Computational notebook: an antibody Fv against an EVE domain-containing protein

The target is an EVE domain-containing protein from Burkholderiales; the sequence below may be one domain of a longer protein. EVE domains belong to the PUA-like fold family, several members of which recognize modified bases in nucleic acids.

Target sequence: MSQPTRFWRFSYDTEADVQRMVSEGTLLPATLGLRSQKYDPDDCVARRVRTGDGVFLAKYDPDLGVGTIVAIGVFQNQKPANRVSWKSMRKTVSPNPQGGVPPWRERCFLFEGTRAEAYNFAADFQIHFPGV

The binder is an antibody Fv, one heavy and one light variable domain. Residues are numbered sequentially along each chain.

Starting design, heavy then light chain: VH: DVQLQESGPSLVKPSQTLSLTCSVTGDSITGGINSWIRKFPGNRLEYMGYVLSETDIFYNPSLKSRISITRDTSKNQYYLDLNSVTTEDTATYYCANGILAYWGQGTLVTVSA VL: DIVLTQSPATLSVTPGNSVSLSCRASQSIYDLLHWYQQKSHESPRLLIKYASTLMSGIPSRFRGRGRGTRFRLSINSVETEDFGMYFCQQFVIAPLTFGGGTKLEIK

In silico complex, binder last:
Amino acid sequence: MSQPTRFWRFSYDTEADVQRMVSEGTLLPATLGLRSQKYDPDDCVARRVRTGDGVFLAKYDPDLGVGTIVAIGVFQNQKPANRVSWKSMRKTVSPNPQGGVPPWRERCFLFEGTRAEAYNFAADFQIHFPGV
Amino acid sequence: DVQLQESGPSLVKPSQTLSLTCSVTGDSITGGINSWIRKFPGNRLEYMGYVLSETDIFYNPSLKSRISITRDTSKNQYYLDLNSVTTEDTATYYCANGILAYWGQGTLVTVSA
Amino acid sequence: DIVLTQSPATLSVTPGNSVSLSCRASQSIYDLLHWYQQKSHESPRLLIKYASTLMSGIPSRFRGRGRGTRFRLSINSVETEDFGMYFCQQFVIAPLTFGGGTKLEIK
Repeated sequence: MSQPTRFWRFSYDTEADVQRMVSEGTLLPATLGLRSQKYDPDDCVARRVRTGDGVFLAKYDPDLGVGTIVAIGVFQNQKPANRVSWKSMRKTVSPNPQGGVPPWRERCFLFEGTRAEAYNFAADFQIHFPGV
Repeated sequence: DVQLQESGPSLVKPSQTLSLTCSVTGDSITGGINSWIRKFPGNRLEYMGYVLSETDIFYNPSLKSRISITRDTSKNQYYLDLNSVTTEDTATYYCANGILAYWGQGTLVTVSA
Repeated sequence: DIVLTQSPATLSVTPGNSVSLSCRASQSIYDLLHWYQQKSHESPRLLIKYASTLMSGIPSRFRGRGRGTRFRLSINSVETEDFGMYFCQQFVIAPLTFGGGTKLEIK
């Protein structure tokens, strides 16, 4: 299977929710966090995600100024559209130099093109989803 | 209660390298952004850069290749090296972490022949 | 780079009166703006994070407002300890940038 070229970031409410999502192979939109009309998680899942898109569960730490990724996955070709093949991971990233902080504060955000290249997300997917 | 303290020379000659140390107590420097900022005469603040890890470092383009920021996690310290200084680099230098909530006391560095 | 413009440069006030300081950004910075106070011979002190969230230990007479490109810091009933420099700072993207400051001084 080809590697993702589109990389979603979704927030989560609790570690228990992360464990549930990973064990059940689902994505449950967070209820807590920055609310934005442009980046509504329910709409992102229903209308914007595509089979084979990469996805991270991650939060912005508003005091340390960094992003922490706790799961990596790929959207599956199944109904409902929130089915994800998850693997656990932990990685801290700076929102800088080129991505900036705003994408990390939204409850969901799509990284693609040069913004995704700046984070080298493709390398993370090669490590966790090799040989496809 | 996080504390930061700058140390280094207070006088540096033009063309030399300015080297400063930030010593941090009360929390680990790992996992967070560790920044250097300077304040010029006339109250202008300039963000110089940060180190998060050995592979996640930012330098202000205004300093081009003159700046290096490094860390030693075993000593809980991070460092500023500013090469080829001129009198325009005279400023009070601060270290700060995270979203810049905690700052050191600052150290005045004068660049003078 | 994101430019922050503070006004006025100097604000003279009699203790007990209220004041408002402005910070304008050259592009939208959402609510990713921080306010600092710097008194003579001290390092900057973070007063307000994310435009409106008061840091622990900061008196409630301080209030931050705004988002997008226009921000204000208000001080109700200025006290003698409030005199000094005030800076705004954006935390959207590096290089992080600061405003030129507003000096709050006794009238």

All structures and all verdicts on binding in these pages are computed; none is measured.

The site combines several surfaces. Strand residues Y60, G65, V66 and V93 lie near the loop residues P62, D63, L64 and S94, and a helix contributes V101, P102 and R105. It is mostly greasy, with two charges that matter: acidic D63 and basic R105. In the starting model, the heavy chain covers the V66 and S94 side. Heavy I33 and L52 supply greasy contact, while heavy Y50 and D56 hydrogen-bond to S94. The light chain covers the helix: light D31 forms a salt bridge with R105, light L32 rests on V101, P102 and R105, and light K49 forms a salt bridge with D63. Light Y50 reaches P62, and light V92 pairs backbone to backbone with V101.

Trial 1. The mutations are heavy G32K in CDR-H1 and light F91R in CDR-L3. Heavy G32 only grazes target L64 and V66, while light F91 sits against G65 and V101. Against the running best, heavy G32K/light F91R likely wins on binding, and this mutant becomes the working design. In the new model heavy K32 lies along L64, but light R91 has only slight contact with G65 and V101. Heavy I99 also loses its backbone hydrogen bond and its contact with D63. These contacts do not explain the predicted gain, and the two mutations cannot be credited separately.

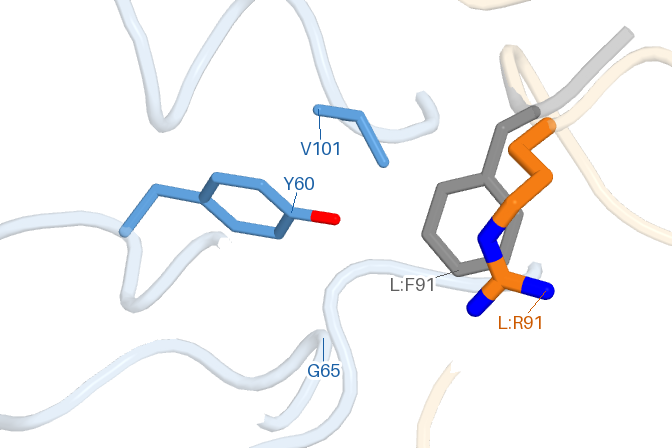
Close-up of light F91R with target residues Y60, G65 and V101; the old side chain is gray, the new one orange and the target's residues blue. Only one of the repeated predictions is pictured each time, with dashes for its possible hydrogen bonds; the text goes by what most predictions agree on, which may be fewer bonds.

Trial 2. The mutations are heavy L52F in CDR-H2 and light D31E in CDR-L1. Heavy L52 nestles against target V93 and S94; light D31 holds the salt bridge with R105. According to the structural model, heavy L52F/light D31E greatly decreases binding to the target, so the working design stands. Neither new side chain is placed with confidence, so no new contacts can be read. Phenylalanine is bulkier than leucine and may not fit the same space, but glutamate changes at the same time, and the loss cannot be assigned to either one.

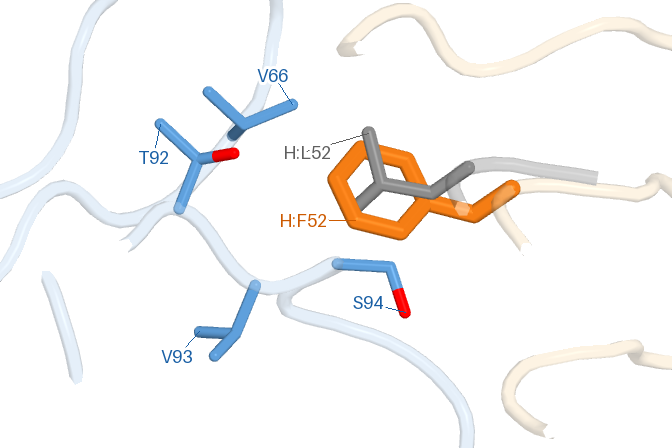
Close-up of heavy L52F with target residues V66, T92, V93 and S94.

Trial 3. The mutations are light L32Y in CDR-L1 and light A94P in CDR-L3. Light L32 touches target V101, P102 and R105, and light A94 just reaches P97. Consider light L32Y/A94P, which tends to worsen binding in the prediction; the working design is kept. Light Y32 still meets V101 and R105 and adds a hydrogen bond to R105, but it no longer touches P102. Light P94 brushes P95 and P97, and the neighboring light I93 loses G100. The new hydrogen bond evidently does not make up for the rest, though which mutation does the harm is unresolved.

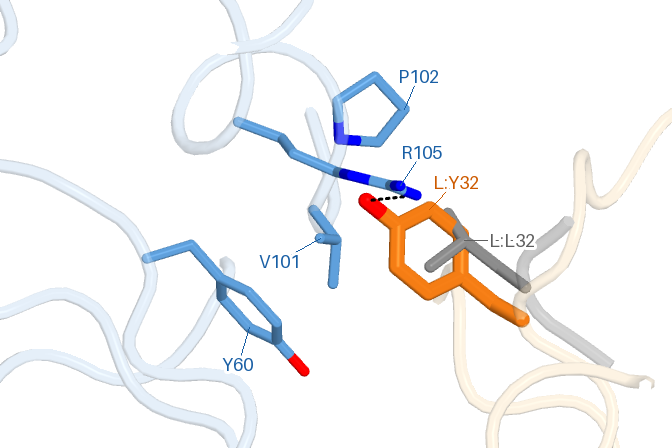
Close-up of light L32Y with target residues Y60, V101, P102 and R105.

Trial 4. The mutations are heavy I33T in CDR-H1 and heavy F58Y in CDR-H2. Heavy I33 presses on target V66 and S94; heavy F58 rests on P97. Binder with heavy I33T/F58Y — predicted to be a weaker hit than the running best, and not carried forward. Heavy T33 makes only slight contact with L64, V66 and S94, whereas heavy Y58 keeps P97 and heavy L52 picks up T92. Threonine is smaller and more polar than isoleucine, which probably suits greasy V66 less well, but the pairing leaves some doubt.

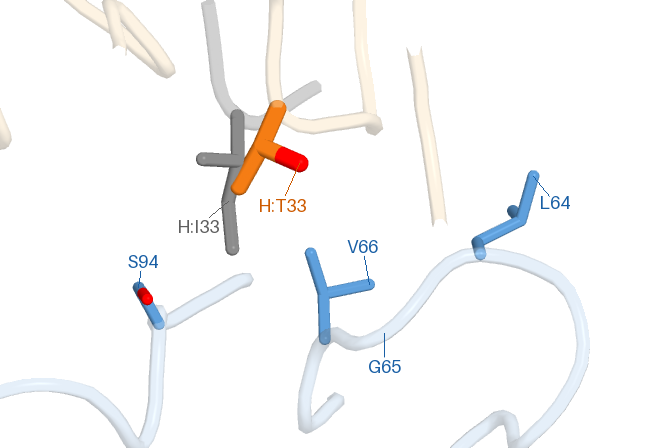
Close-up of heavy I33T with target residues L64, G65, V66 and S94.

Trial 5. A single mutation, heavy D56F, in CDR-H2. The side chain of heavy D56 hydrogen-bonds to the backbone of target S94. Heavy D56F: a much worse binder, by prediction, and the working design is unchanged. The model offers no trustworthy position for heavy F56. Phenylalanine's side chain cannot form the hydrogen bond that aspartate makes, which is the likely reason for the loss, and here no second mutation confuses the reading.

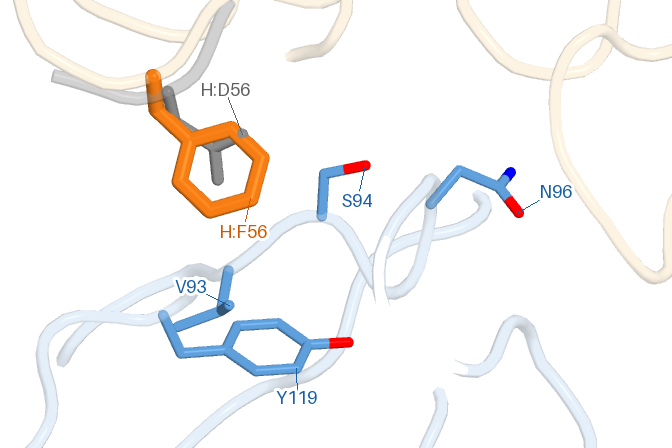
Close-up of heavy D56F, with the mutant laid onto the earlier design's pose, and target residues V93, S94, N96 and Y119.

Trial 6. The mutations are light D31W and light L32W, adjacent in CDR-L1. Light D31 forms the salt bridge with target R105, and light L32 covers V101, P102 and R105. It is binding to the target that is assessed for the light D31W/L32W variant; the variant is predicted to bind far less strongly than the running best. The working design remains as it was. Neither tryptophan is confidently positioned. Tryptophan carries no negative charge to pair with R105, and it is much larger than leucine; either change could account for the loss.

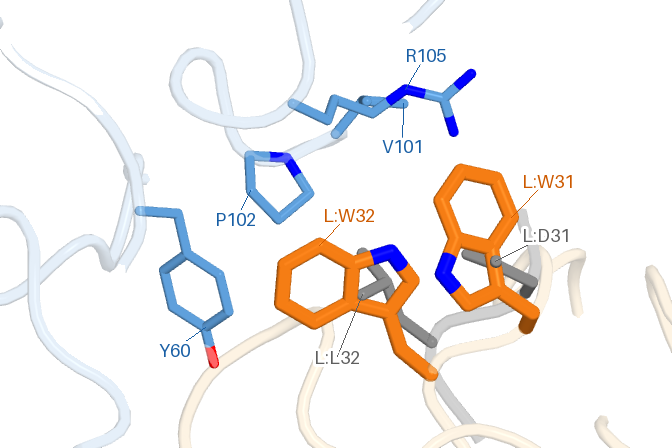
Close-up of light D31W and light L32W with target residues Y60, V101, P102 and R105.

Trial 7. A single mutation, light K49E, at a framework position beside CDR-L2. Light K49 forms a salt bridge with target D63. Against the running best, light K49E likely loses on binding, and by a wide margin; the mutant is set aside. The model does not settle on a reliable pose for light E49. The chemistry is easy to reason about, though: the mutation replaces a positive charge with a negative one opposite an acidic residue, so attraction probably gives way to repulsion.

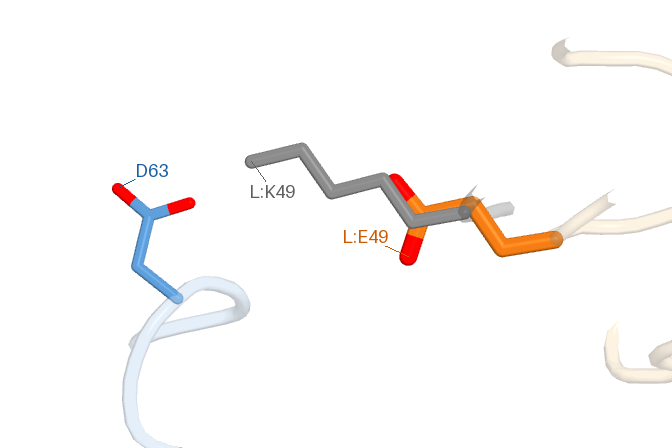
Close-up of light K49E with target residue D63.

Trial 8. The mutations are heavy Y50V in CDR-H2 and heavy I99V in CDR-H3. Heavy Y50 hydrogen-bonds to target S94 and lies against it; heavy I99 has only light contact with P62, D63, L64 and G65. According to the structural model, heavy Y50V/I99V sharply decreases binding to the target, and the working design continues. Both valines lack a dependable placement. Valine's side chain cannot hydrogen-bond to S94 as tyrosine can, a plausible cause, but the share due to heavy I99V is unknown.

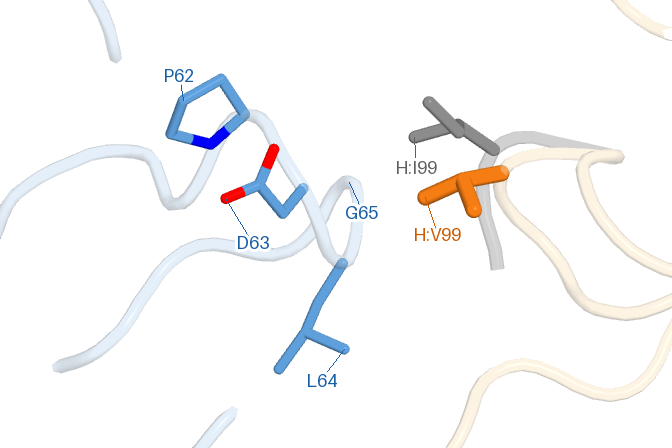
Close-up of heavy I99V, with the mutant laid onto the earlier design's pose, and target residues P62, D63, L64 and G65.

Trial 9. The mutations are heavy D56G in CDR-H2 and light I93P in CDR-L3. Heavy D56 makes its side-chain hydrogen bond to the backbone of target S94, and light I93 touches P97, G99 and G100. Consider heavy D56G/light I93P, which tends to worsen binding according to the prediction; it is not adopted. Heavy G56 has no lasting contact with the target, and light P93 only skims N96 and G100. Glycine has no side chain to bond with S94, which probably contributes, though the proline change may add to the loss.

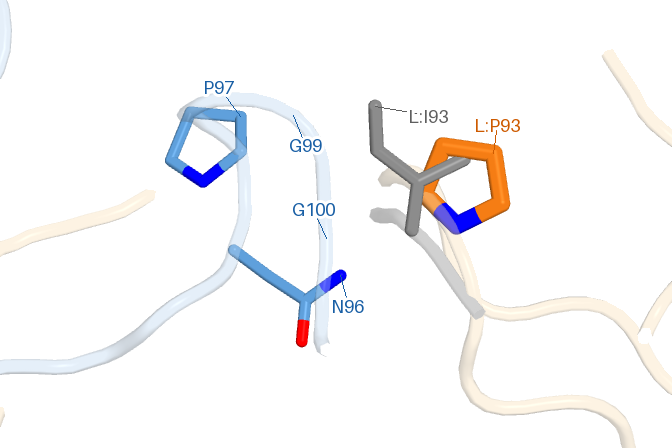
Close-up of light I93P with target residues N96, P97, G99 and G100.

Trial 10. The mutations are light D31W in CDR-L1 and light R91L in CDR-L3. Light D31 forms the salt bridge with target R105; light R91, introduced in trial 1, lies loosely near G65 and V101. Binder with light D31W/R91L — predicted to be a far weaker hit than the running best, so the working design holds. The new side chains cannot be located with confidence. Losing the negative charge opposite R105 is a reasonable suspect, but light R91L is not tested alone.

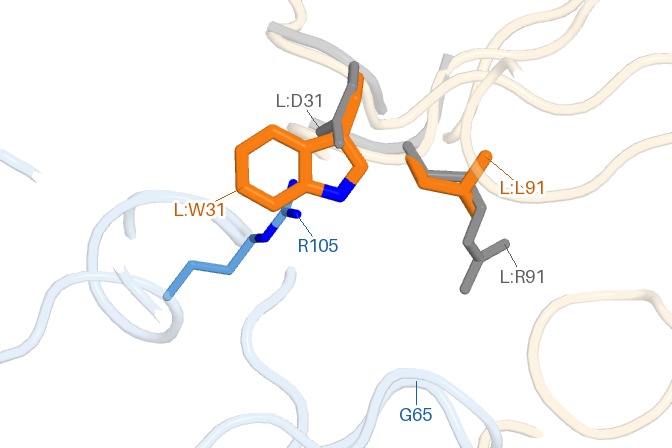
Close-up of light D31W and light R91L, with the mutant laid onto the earlier design's pose, and target residues G65 and R105.

Trial 11. The mutations are light D31P in CDR-L1 and light Y50H in CDR-L2. Light D31 pairs with target R105. Light Y50 lies against Y60 and P62, and its side chain hydrogen-bonds to Y60 and to the backbone of P62. Light D31P/Y50H: a much worse binder, as modelled, and the working design is retained. Again the model gives no firm pose for either replacement. Proline cannot supply the charge that R105 meets in aspartate, and histidine is smaller than tyrosine; the two effects cannot be separated.

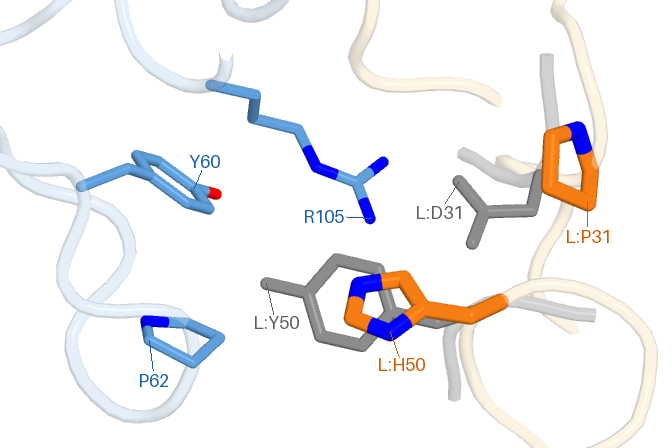
Close-up of light D31P and light Y50H, with the mutant laid onto the earlier design's pose, and target residues Y60, P62 and R105.

Trial 12. A single mutation, light L32V, in CDR-L1. Light L32 fills the space beside target V101, P102 and R105. It is binding to the target that is assessed for the light L32V variant; the variant is predicted to bind far less strongly than the running best. The working design does not change. Light V32 has no reliable placement. Valine is just as greasy as the site would seem to ask, but smaller than leucine, so size is the likelier problem.

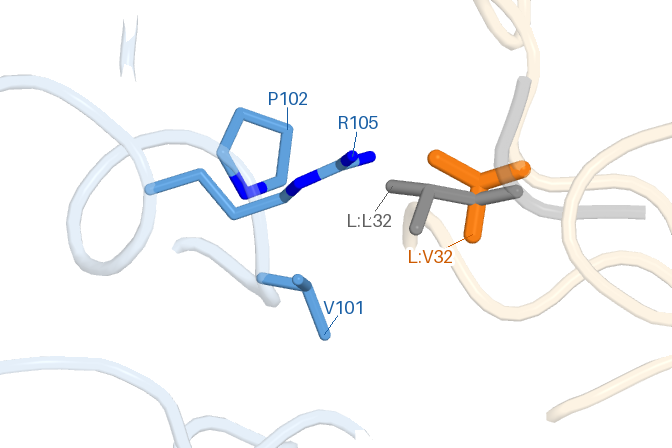
Close-up of light L32V, with the mutant laid onto the earlier design's pose, and target residues V101, P102 and R105.

Trial 13. A single mutation, heavy L52I, in CDR-H2. Heavy L52 sits against target V93 and S94. Against the running best, heavy L52I likely loses on binding, again by a wide margin, and is dropped. The position of heavy I52 is too uncertain to interpret. Isoleucine matches leucine in size and greasiness but branches differently, so the shape of the side chain may be what counts here.

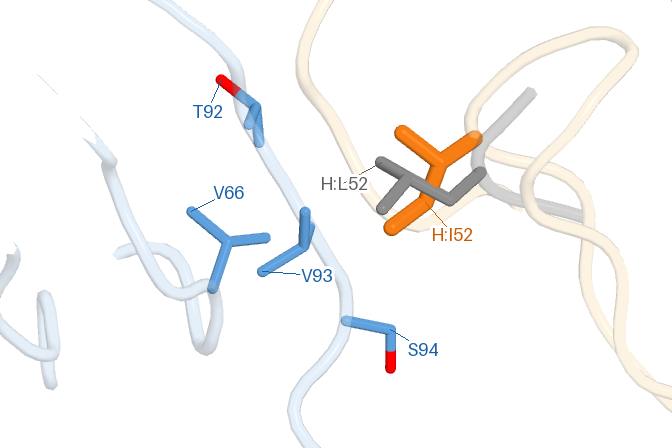
Close-up of heavy L52I with target residues V66, T92, V93 and S94.

Trial 14. The mutations are light I93K and light L96Y, both in CDR-L3. Light I93 touches target P97, G99 and G100, while light L96 has no lasting contact with the target. According to the structural model, light I93K/L96Y increases binding to the target, and this mutant becomes the working design. Light K93 keeps P97 but gives up the two glycines, light Y96 comes just within reach of P95, and heavy L52 gains T92. These small shifts do not clearly explain the gain, and neither mutation can claim it alone.

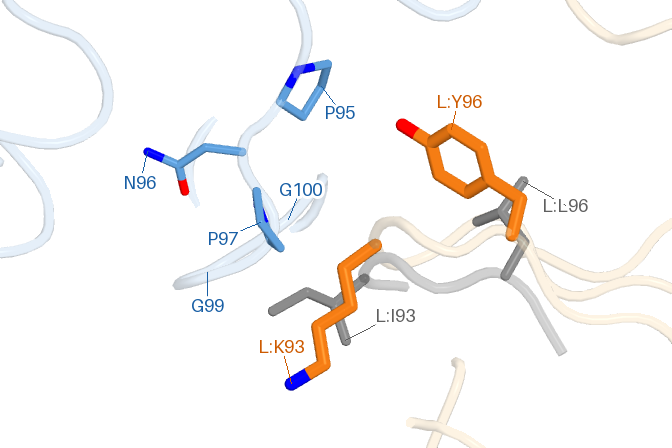
Close-up of light I93K and light L96Y with target residues P95, N96, P97, G99 and G100.

Trial 15. A single mutation, light Y30E, in CDR-L1. Light Y30 leans on target P102. Consider light Y30E, which tends to improve binding by the same computed measure; it joins the working design. Light E30 keeps the contact with P102 and adds a salt bridge with R105. A negative charge beside a positive one is the probable source of the gain, and no other mutation shares the credit.

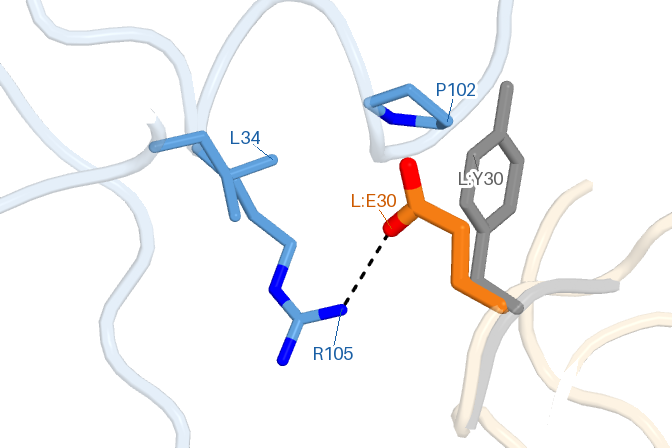
Close-up of light Y30E with target residues L34, P102 and R105.

Trial 16. The mutations are heavy L52I in CDR-H2 and light L32W in CDR-L1. Heavy L52 now covers target V66, T92, V93 and S94; light L32 touches V101 and R105. Binder with heavy L52I/light L32W — predicted to be a far weaker hit than the running best, and it is not carried forward. Heavy I52 loses V66, and light W32 trades V101 for Y60 while keeping R105. Heavy D56 loses a hydrogen bond and its contact with S94, and light E30 leaves P102, although heavy I99 regains D63. Poorer shape fit at both leucine positions is a likely cause; heavy L52I alone also loses badly in trial 13.

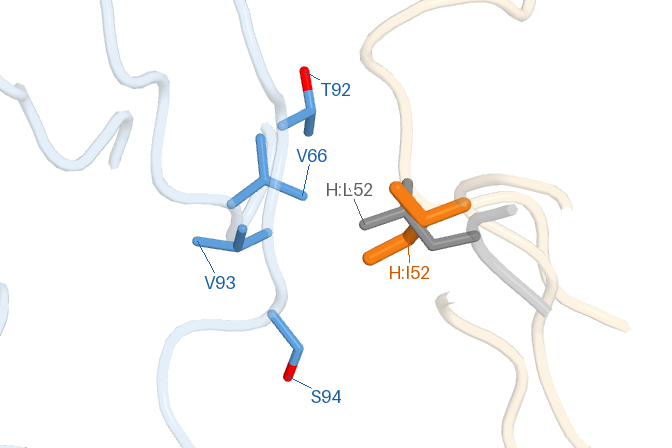
Close-up of heavy L52I with target residues V66, T92, V93 and S94.

The overall best is therefore the mutant from trial 15, carrying heavy G32K and light Y30E/F91R/I93K/L96Y. It is predicted to bind far better than the starting design, with a confidently modelled interface.

Final design, heavy then light chain: VH: DVQLQESGPSLVKPSQTLSLTCSVTGDSITGKINSWIRKFPGNRLEYMGYVLSETDIFYNPSLKSRISITRDTSKNQYYLDLNSVTTEDTATYYCANGILAYWGQGTLVTVSA VL: DIVLTQSPATLSVTPGNSVSLSCRASQSIEDLLHWYQQKSHESPRLLIKYASTLMSGIPSRFRGRGRGTRFRLSINSVETEDFGMYFCQQRVKAPYTFGGGTKLEIK

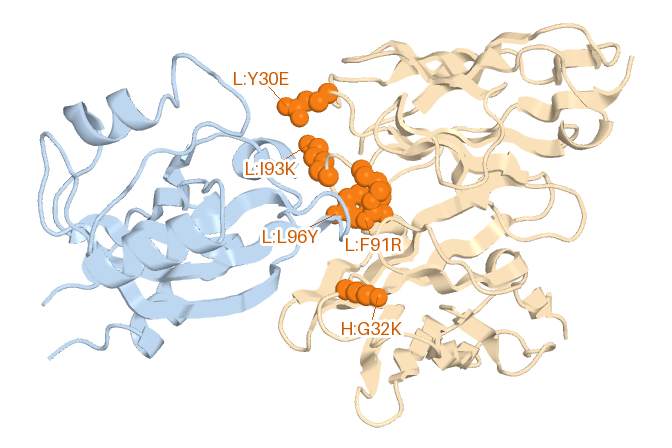
The whole final complex, with the target pale blue, the binder pale orange and the side chains that differ from the start shown as orange spheres.

What this target wants from a binder, as far as the predictions show, is a close greasy fit with charges placed at its two charged residues. Around target R105 they favor acidic side chains on CDR-L1. Light E30 helps on its own evidence, and light D31 also pairs with R105. Every mutant that replaces light D31, even with glutamate, loses, but always alongside another mutation, so its importance is likely rather than proven. Opposite D63, the predictions favor a positive charge at light 49 and speak strongly against a negative one.

Two positions favor leucine itself. At heavy 52, against V66, T92, V93 and S94, isoleucine alone fares far worse, and phenylalanine loses in company. At light 32, beside V101 and R105, valine alone fares far worse, and tyrosine and tryptophan lose in combinations. Greasiness alone is not enough at either place.

Near S94, the predictions favor a side chain that can hydrogen-bond: aspartate at heavy 56, where phenylalanine alone fails badly, and, less certainly, tyrosine at heavy 50. Isoleucine at heavy 33, facing V66, and tyrosine at light 50, facing Y60 and P62, also look worth keeping, though their replacements are tested only in pairs. Lysine at heavy 32 and light 93, arginine at light 91 and tyrosine at light 96 belong to the best design, but their separate contributions remain unknown. The changes to avoid are reversing the charge at light 49, removing the hydrogen-bonding side chain at heavy 56, and reshaping either leucine.